Binder design against the IIA component of a bacterial cellobiose-specific PTS system

The site posed a problem of mixed chemistry. Its helices carried methionine, isoleucine, valine and leucine side chains among acidic, basic and other polar ones, so a binder had to cover nonpolar surface without stranding the polar groups beside it. The target was the cellobiose-specific IIA component of a bacterial phosphotransferase (PTS) system, and the binder was a helical minibinder of 86 residues. All structures and outcomes here were computed, and none was measured.

Target sequence: MNYEEIIMELIVNSGNARSKAMEAIQAAKAGNILEARELHKKAGAELSKAHQAQTQLIQDEATGNPKTITLLLIHAQDHLMNAMTIRDLAEEFIDMYENLQLQNHKREEKK

Starting binder sequence: HLTKRDKKIRKRLLEAAREVAENAESPDIRESARQLIKVIEENPGMTADELAHQTLVIFAILTDDIKKNEELARVLRRFFKILRIR

This is the structural model for those sequences.
């Protein structure tokens, strides 16, 4: 695929990954830990698609065909990095909400 | 001077952008599609590669404002399917 399509795939797949990671946090906050884990896994799958697009650019550069760096490419990389960070943080939030849910169940059992 | 390929892509992209401008659920996507229509109509010499770049520029603003937009992904994939016609 050409340069513009690779940039489009970076932006779109990174945006979808970030969206899924944020949805995962919201599901965990609502007590739906299994749903949160599924959404988090889907965010990882979207990130894999974005990484494939980035890998294509790196491979092209390694074989002597580097692409011009543009603000549009930098913007797309920013979306990828942000999505990776949010996905990683979403796991921590899911763990936190799961522990809170477990502590509530222990309290209800003692009542 | 535009190739036959460039002329076909311009026609198809203009048709798709008009559909999006009229029918997209997101007002921001409709407005960005109207901006793409304007670019196509005002720049009759633009090649398919130049139009691909302009499509990204116009819709990149939406990724800043609407970060979880499945509609944006569908619209961009549709436009890029057109832009790669051989």
């Amino acid at each position: 695929m050409n340069y513009e399509e690779i940039i489009m795939e970076l932006i779109v797949n990174s945006g979808n990954a970030r969206s899924k990671a944020m949805e995962a946090i919201q599901a965990a906050k609502a007590g739906n830990i299994l749903e949160a884990r599924e959404l988090h896994k889907k965010a990882g799958a979207e990130l894999s698609k974005a990484h494939q697009a980035q890998t294509q650019l790196i491979q092209d550069e390694a074989t002597g065909n580097p692409k011009t760096i543009t603000l549009l490419l930098i913007h797309a990389q920013d979306h990828l990095m942000n999505a990776m960070t949010i996905r990683d943080l979403a796991e921590e939030f899911i763990d936190m909400y799961e522990n809170l849910q477990l502590q509530n169940h222990k309290r209800e059992e003692k009542k | 001077h535009l190739t036959k390929r460039d002329k076909k892509i311009r026609k198809r992209l203009l048709e798709a952008a008009r559909e999006v401008a009229e029918n997209a659920e997101s007002p921001d996507i409709r407005e960005s599609a109207r901006q793409l229509i304007k670019v196509i109509e005002e720049n009759p010499g633009m090649t398919a590669d130049e139009l691909a770049h302009q499509t990204l520029v116009i819709f990149a603003i939406l990724t800043d404002d609407i970060k979880k937009n499945e509609e944006l992904a569908r619209v961009l994939r549709r436009f890029f399917k057109i832009l790669r016609i051989r």

Trial 1. The binder mutations were lysine 67 to arginine and phenylalanine 80 to alanine. Lys67 had no steady contact, while Phe80 lay against target Glu4, Glu5 and Met8. Together they weakened predicted binding greatly, and the starting design was kept. The variant could not be placed reliably on the target. Losing the ring's packing was a plausible cause, although neither mutation was tested alone.

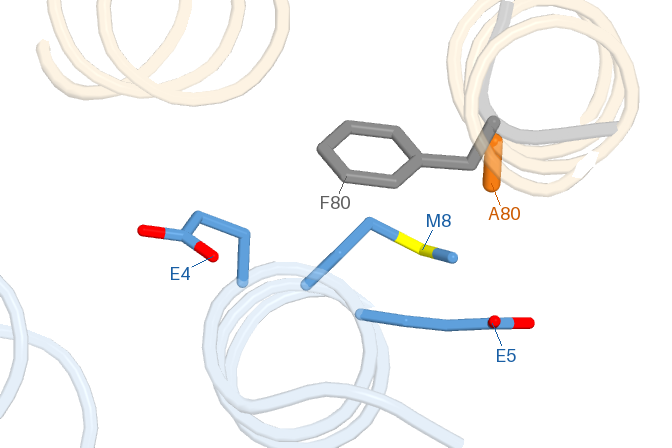
Phenylalanine 80 to alanine, overlaid on the earlier pose near target Glu4, Glu5 and Met8, with the old side chain gray, the new one orange and target residues blue. These views use one predicted model apiece and draw its polar contacts as dashes; a bond that most other predictions lack is treated as absent in the text.

Trial 2. Binder threonine 63 to leucine replaced a residue that touched target Ile11 and His79 and hydrogen-bonded to His75 and His79. The modelled interaction was weakened, and the mutation was dropped. No dependable pose emerged. Leucine is larger and has no hydroxyl, which probably suited the histidines poorly.

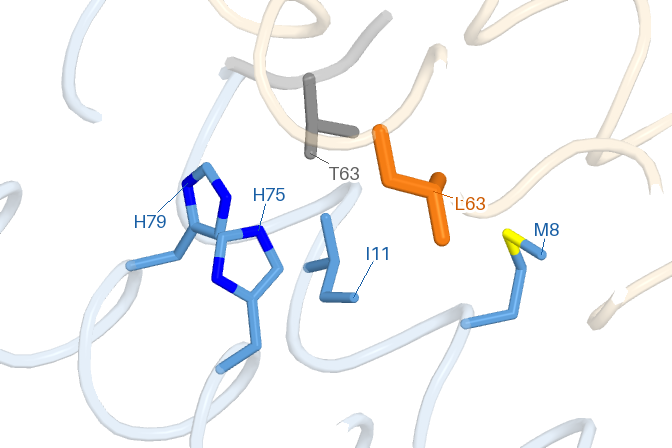
Threonine 63 to leucine, near target Ile11, His75 and His79.

Trial 3. Binder asparagine 69 to aspartate altered a residue with no persistent target contact. The variant likely ranked above the starting design and became the best design so far. Asp69 rested on target Gly15, formed a salt bridge with Arg18 and hydrogen-bonded to Ser19. Binder Thr63 gained a backbone hydrogen bond to target Arg18 but lost its bond to His79. Adding a negative charge beside the arginine, with little change in size, probably explained the gain.

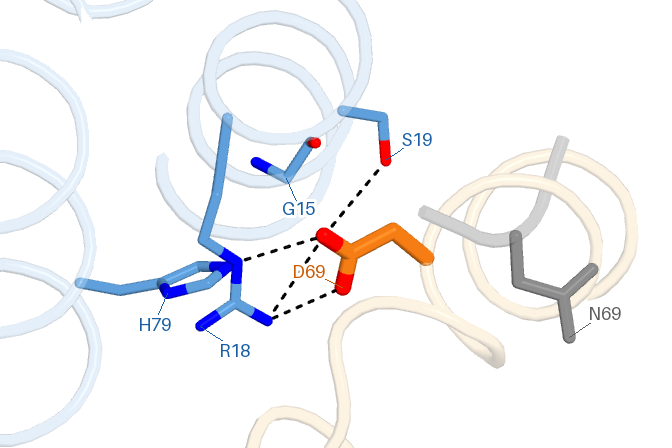
Asparagine 69 to aspartate, near target Gly15, Arg18 and Ser19.

Trial 4. Binder threonine 63 to serine trimmed a residue that now touched target His79 and hydrogen-bonded to His75 and, through its backbone, Arg18. Binding was expected to stay about level, and threonine was retained. Serine kept those contacts and added a hydrogen bond to target His79. Taken with trial 2, this suggested that a small side chain with a hydroxyl mattered more than the methyl group.

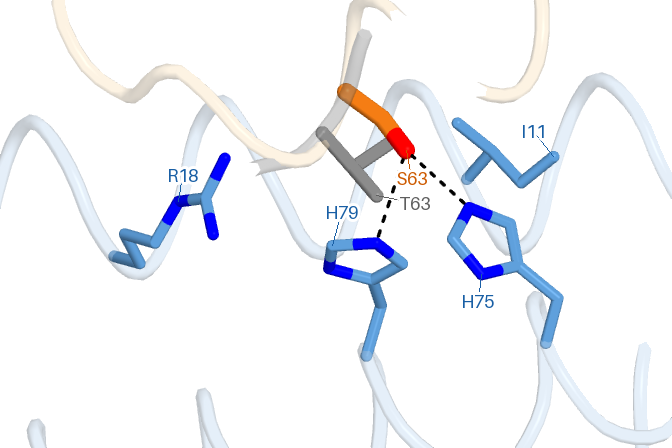
Threonine 63 to serine, near target Arg18, His75 and His79.

Trial 5. The binder mutations were leucine 56 to valine and glutamate 70 to phenylalanine. Leu56 nestled among target Glu4, Ile7, Met8 and Leu72, whereas Glu70 only grazed Ser19. The pair sharply weakened predicted binding and was discarded. The variant's placement was uncertain. Valine may have underfilled the nonpolar patch, or phenylalanine may have suited its polar surroundings poorly.

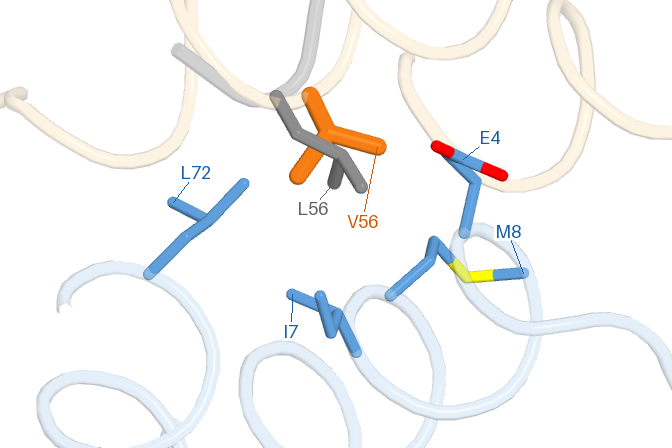
Leucine 56 to valine, near target Glu4, Ile7, Met8 and Leu72.

Trial 6. Binder arginine 10 to glutamine changed a first-helix residue with no lasting target contact. The computed interaction was essentially preserved, and the mutation was not adopted. Glutamine made no steady contact either, consistent with a position outside the interface.

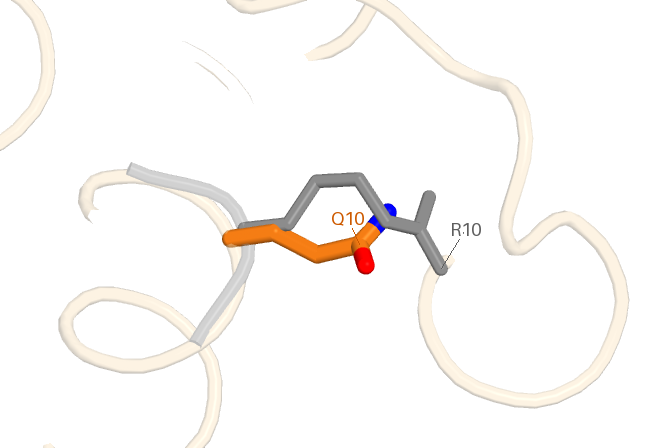
Arginine 10 to glutamine, with no target residue close enough to be drawn.

Trial 7. Binder alanine 60 to proline fell in the third helix, where the alanine's backbone hydrogen-bonded to target His75. The variant likely ranked far below the best design so far and was set aside. It had no reliable pose. Proline lacks a backbone NH and may have distorted the helix just where it met the histidine.

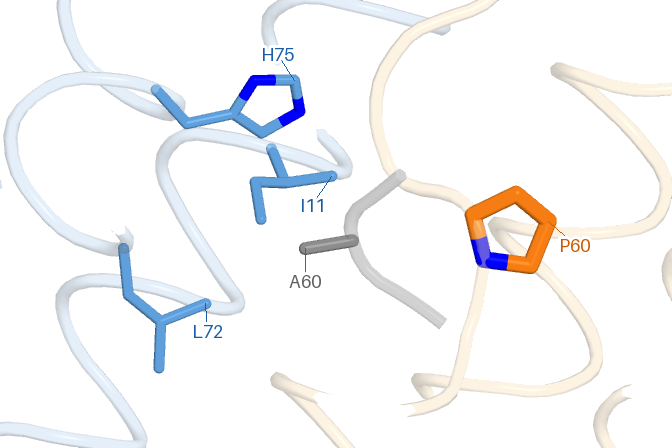
Alanine 60 to proline, overlaid on the earlier pose near target Ile11, Leu72 and His75.

Trial 8. The binder mutations were isoleucine 61 to methionine and aspartate 69 to asparagine. Ile61 had no steady contact, while Asp69 engaged target Gly15, Arg18 and Ser19. Binding was expected to decrease, so neither was kept. Met61 also stayed clear of the target. Asn69 touched target Gly15 and hydrogen-bonded to its backbone, but lost the Arg18 salt bridge and the Ser19 bond. Given trial 3, the missing charge was the likelier cause.

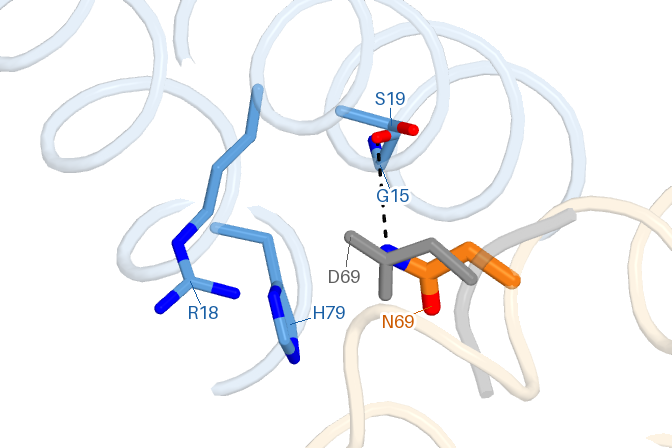
Aspartate 69 to asparagine, near target Gly15, Arg18 and Ser19.

Trial 9. The binder mutations were leucine 76 to arginine and phenylalanine 80 to tyrosine. Leu76 sat against target Val12, and Phe80 against Glu4, Glu5 and Met8. Their combined effect was to weaken predicted binding greatly, and both were dropped. No trustworthy pose was found. Each brought a polar group toward nonpolar target surface, so either could have been responsible.

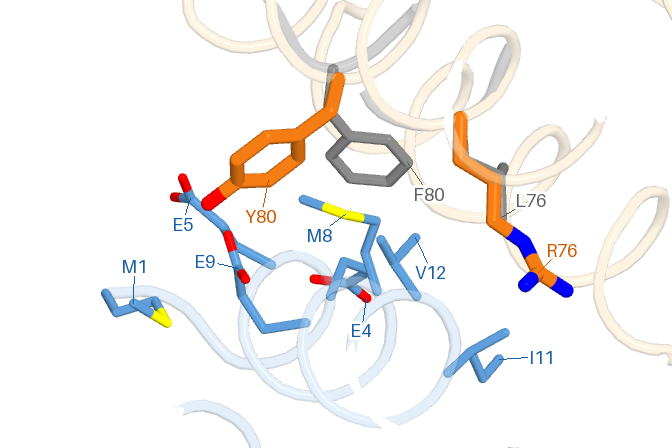
Leucine 76 to arginine and phenylalanine 80 to tyrosine, overlaid on the earlier pose near target Glu4, Glu5, Met8 and Val12.

Trial 10. The binder mutations were isoleucine 61 to proline and alanine 73 to glycine. Ile61 had no regular target contact, and Ala73 touched target Val12. The modelled interaction was strengthened, and both mutations entered the best design so far. Pro61 made no steady contact, and Gly73 only brushed the valine. The contacts did not explain the gain, and neither mutation could be credited alone.

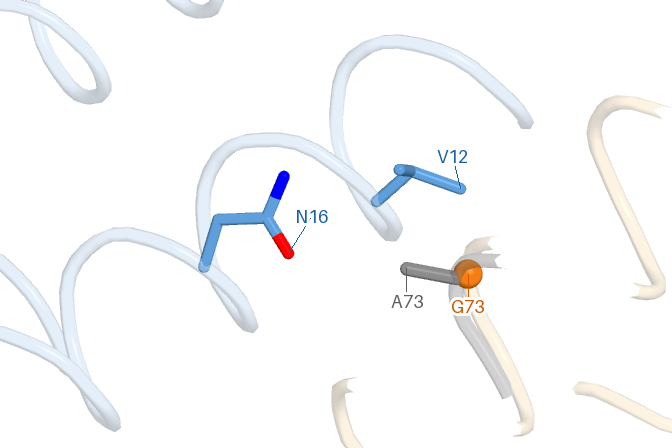
Alanine 73 to glycine, near target Val12 and Asn16.

Trial 11. Binder aspartate 69 to serine replaced the partner of target Gly15, Arg18 and Ser19. The variant likely ranked far below the best design so far, so aspartate stayed. Ser69 kept only the Gly15 contact. New contacts elsewhere, including a salt bridge from binder Glu70 to target Lys20, did not compensate. Like asparagine, serine is neutral, which again pointed to the charge pair with target Arg18.

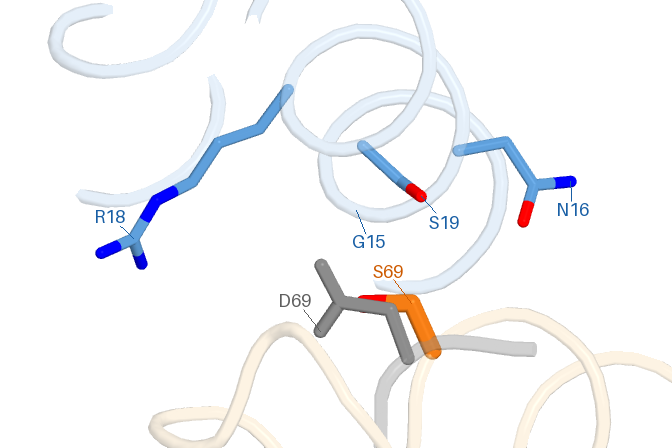
Aspartate 69 to serine, near target Gly15, Arg18 and Ser19.

Trial 12. Binder isoleucine 66 to tyrosine changed a residue lying against target Arg18, Ser19 and Met22. Binding was expected to increase, and this became the best design so far. Tyr66 covered target Arg18 and Met22 and hydrogen-bonded to Gln26. Binder Glu70 took over the hydrogen bond to target Ser19 from binder Asp69 and formed a salt bridge with target Lys20. The broad ring probably suited the long arginine and methionine side chains, and the rearranged polar contacts may have helped.

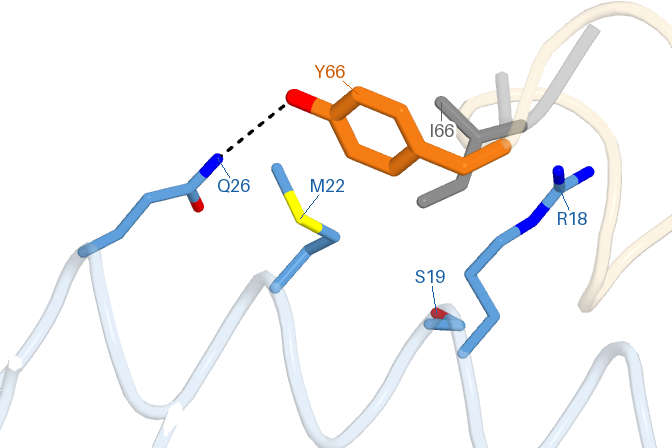
Isoleucine 66 to tyrosine, near target Arg18, Ser19, Met22 and Gln26.

Trial 13. Binder leucine 76 to glutamine altered a residue in contact with target Val12. It weakened predicted binding greatly and was not kept. Gln76 made only glancing contact with target Met8, Ile11 and Val12. These nonpolar side chains offer an amide little hydrogen bonding, so the position appeared to need a hydrophobic residue.

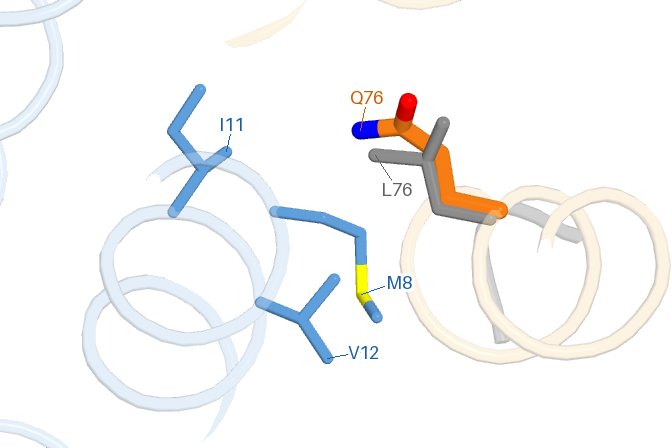
Leucine 76 to glutamine, near target Met8, Ile11 and Val12.

Trial 14. Binder alanine 60 to glutamate enlarged the residue whose backbone bonded to target His75. The computed interaction was much weakened, and alanine was retained. Glu60 pressed against target Leu72 and His75 and hydrogen-bonded to the histidine, so added contacts did not explain the result. Partly burying a charge beside the leucine may have cost more than they returned.

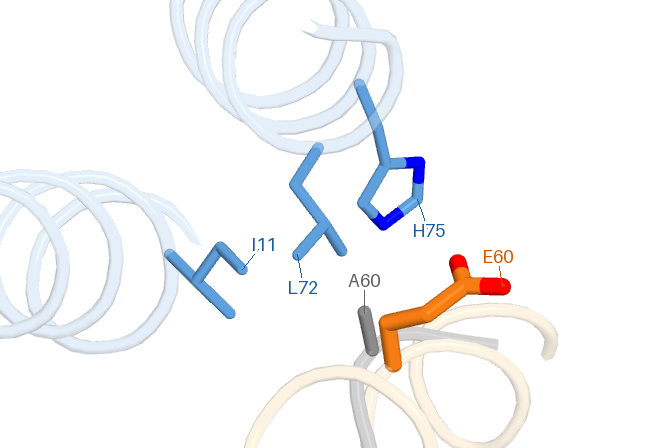
Alanine 60 to glutamate, near target Ile11, Leu72 and His75.

Trial 15. The binder mutations were aspartate 65 to leucine and leucine 76 to alanine. Asp65, in a loop, scarcely reached target Arg18, while Leu76 leaned on Val12. The variant likely ranked far below the best design so far and was discarded. Its pose was unresolved. Lost nonpolar packing at binder position 76 would agree with trial 13, but the loop mutation may also have contributed.

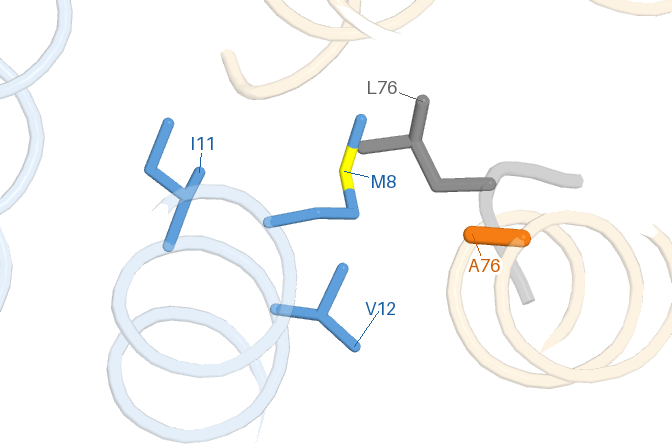
Leucine 76 to alanine, near target Met8, Ile11 and Val12.

Trial 16. Binder tyrosine 66 to proline replaced the residue that covered target Arg18 and Met22 and bonded to Gln26. Binding was expected to decrease, and tyrosine stayed. Pro66 touched only target Arg18, probably being too short to reach the other two.

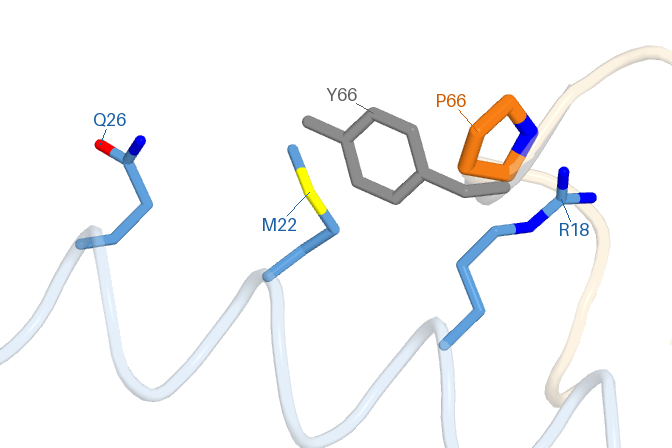
Tyrosine 66 to proline, near target Arg18, Met22 and Gln26.

Trial 17. Binder tyrosine 66 to phenylalanine removed the hydroxyl from that same residue, the hydrogen-bond partner of target Gln26. This left predicted binding about as it was, and the mutation was not carried forward. Phe66 still covered target Arg18 and Met22 without the Gln26 bond, suggesting that the ring supplied most of tyrosine's benefit.

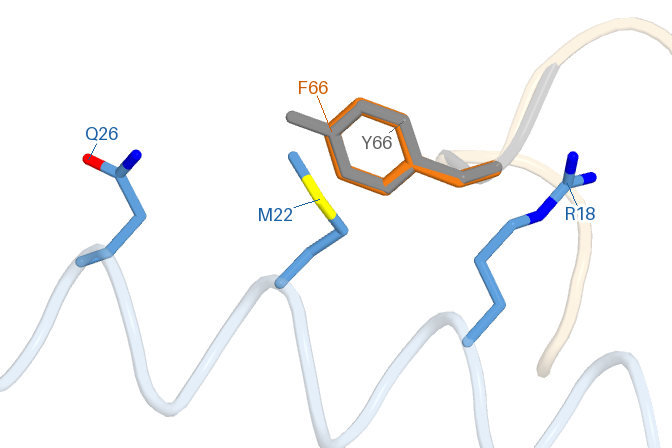
Tyrosine 66 to phenylalanine, near target Arg18, Met22 and Gln26.

Trial 18. The binder mutations were alanine 60 to serine and tyrosine 66 to proline. Ala60 bonded to target His75 through its backbone, and Tyr66 engaged Arg18, Met22 and Gln26. The modelled interaction was weakened, and neither was kept. Ser60 preserved the backbone bond, while Pro66 again reached only target Arg18. Proline alone had given a comparable loss, so serine may have been tolerated.

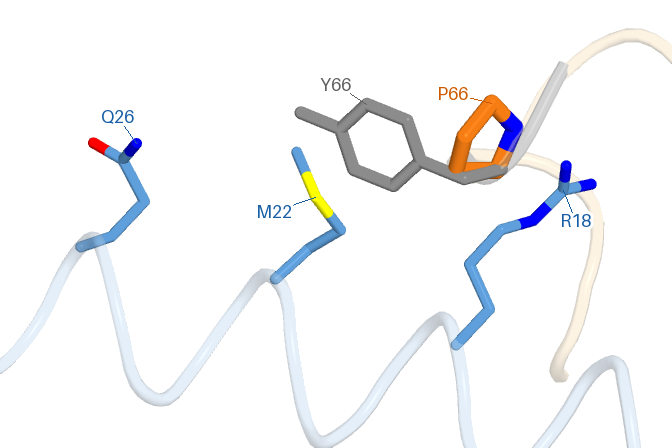
Tyrosine 66 to proline, near target Arg18, Met22 and Gln26.

The best design overall came from trial 12 and carried four mutations: isoleucine 61 to proline, isoleucine 66 to tyrosine, asparagine 69 to aspartate and alanine 73 to glycine. It was predicted to bind far better than the starting design, with a confidently modelled interface.

Final binder sequence: HLTKRDKKIRKRLLEAAREVAENAESPDIRESARQLIKVIEENPGMTADELAHQTLVIFAPLTDDYKKDEELGRVLRRFFKILRIR

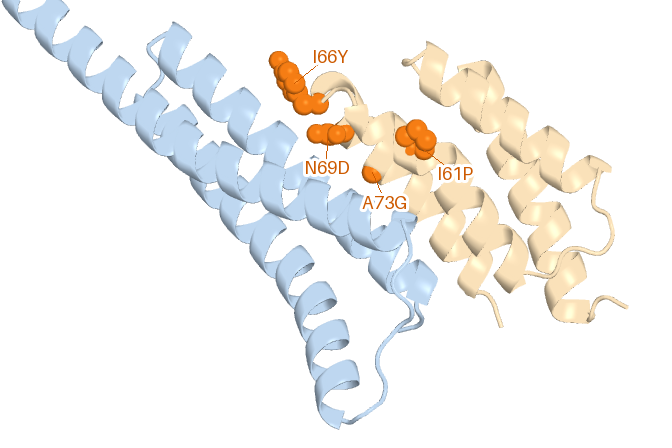
The final complex, with the target pale blue, the binder pale orange and side chains that differ from the start as orange spheres.

The predictions favored a binder that met target Arg18 in two ways, with an aspartate at position 69 for the salt bridge and an aromatic ring at 66 that also covered target Met22. Near target His75 and His79, they favored small residues: alanine at binder position 60 and threonine or serine at 63. Against the target's nonpolar stretch of Ile7, Met8, Val12 and Leu72, they favored keeping binder Leu56, Leu76 and Phe80, although only position 76 was tested alone. Salt bridges from binder Glu70, Arg77 and Arg84 to target Lys20, Glu9 and Glu5, respectively, completed the modelled interface, but their individual worth was not established. In the binder, the predictions disfavored a neutral residue at 69, a polar one at 76, leucine at 63, proline or glutamate at 60, and proline at 66.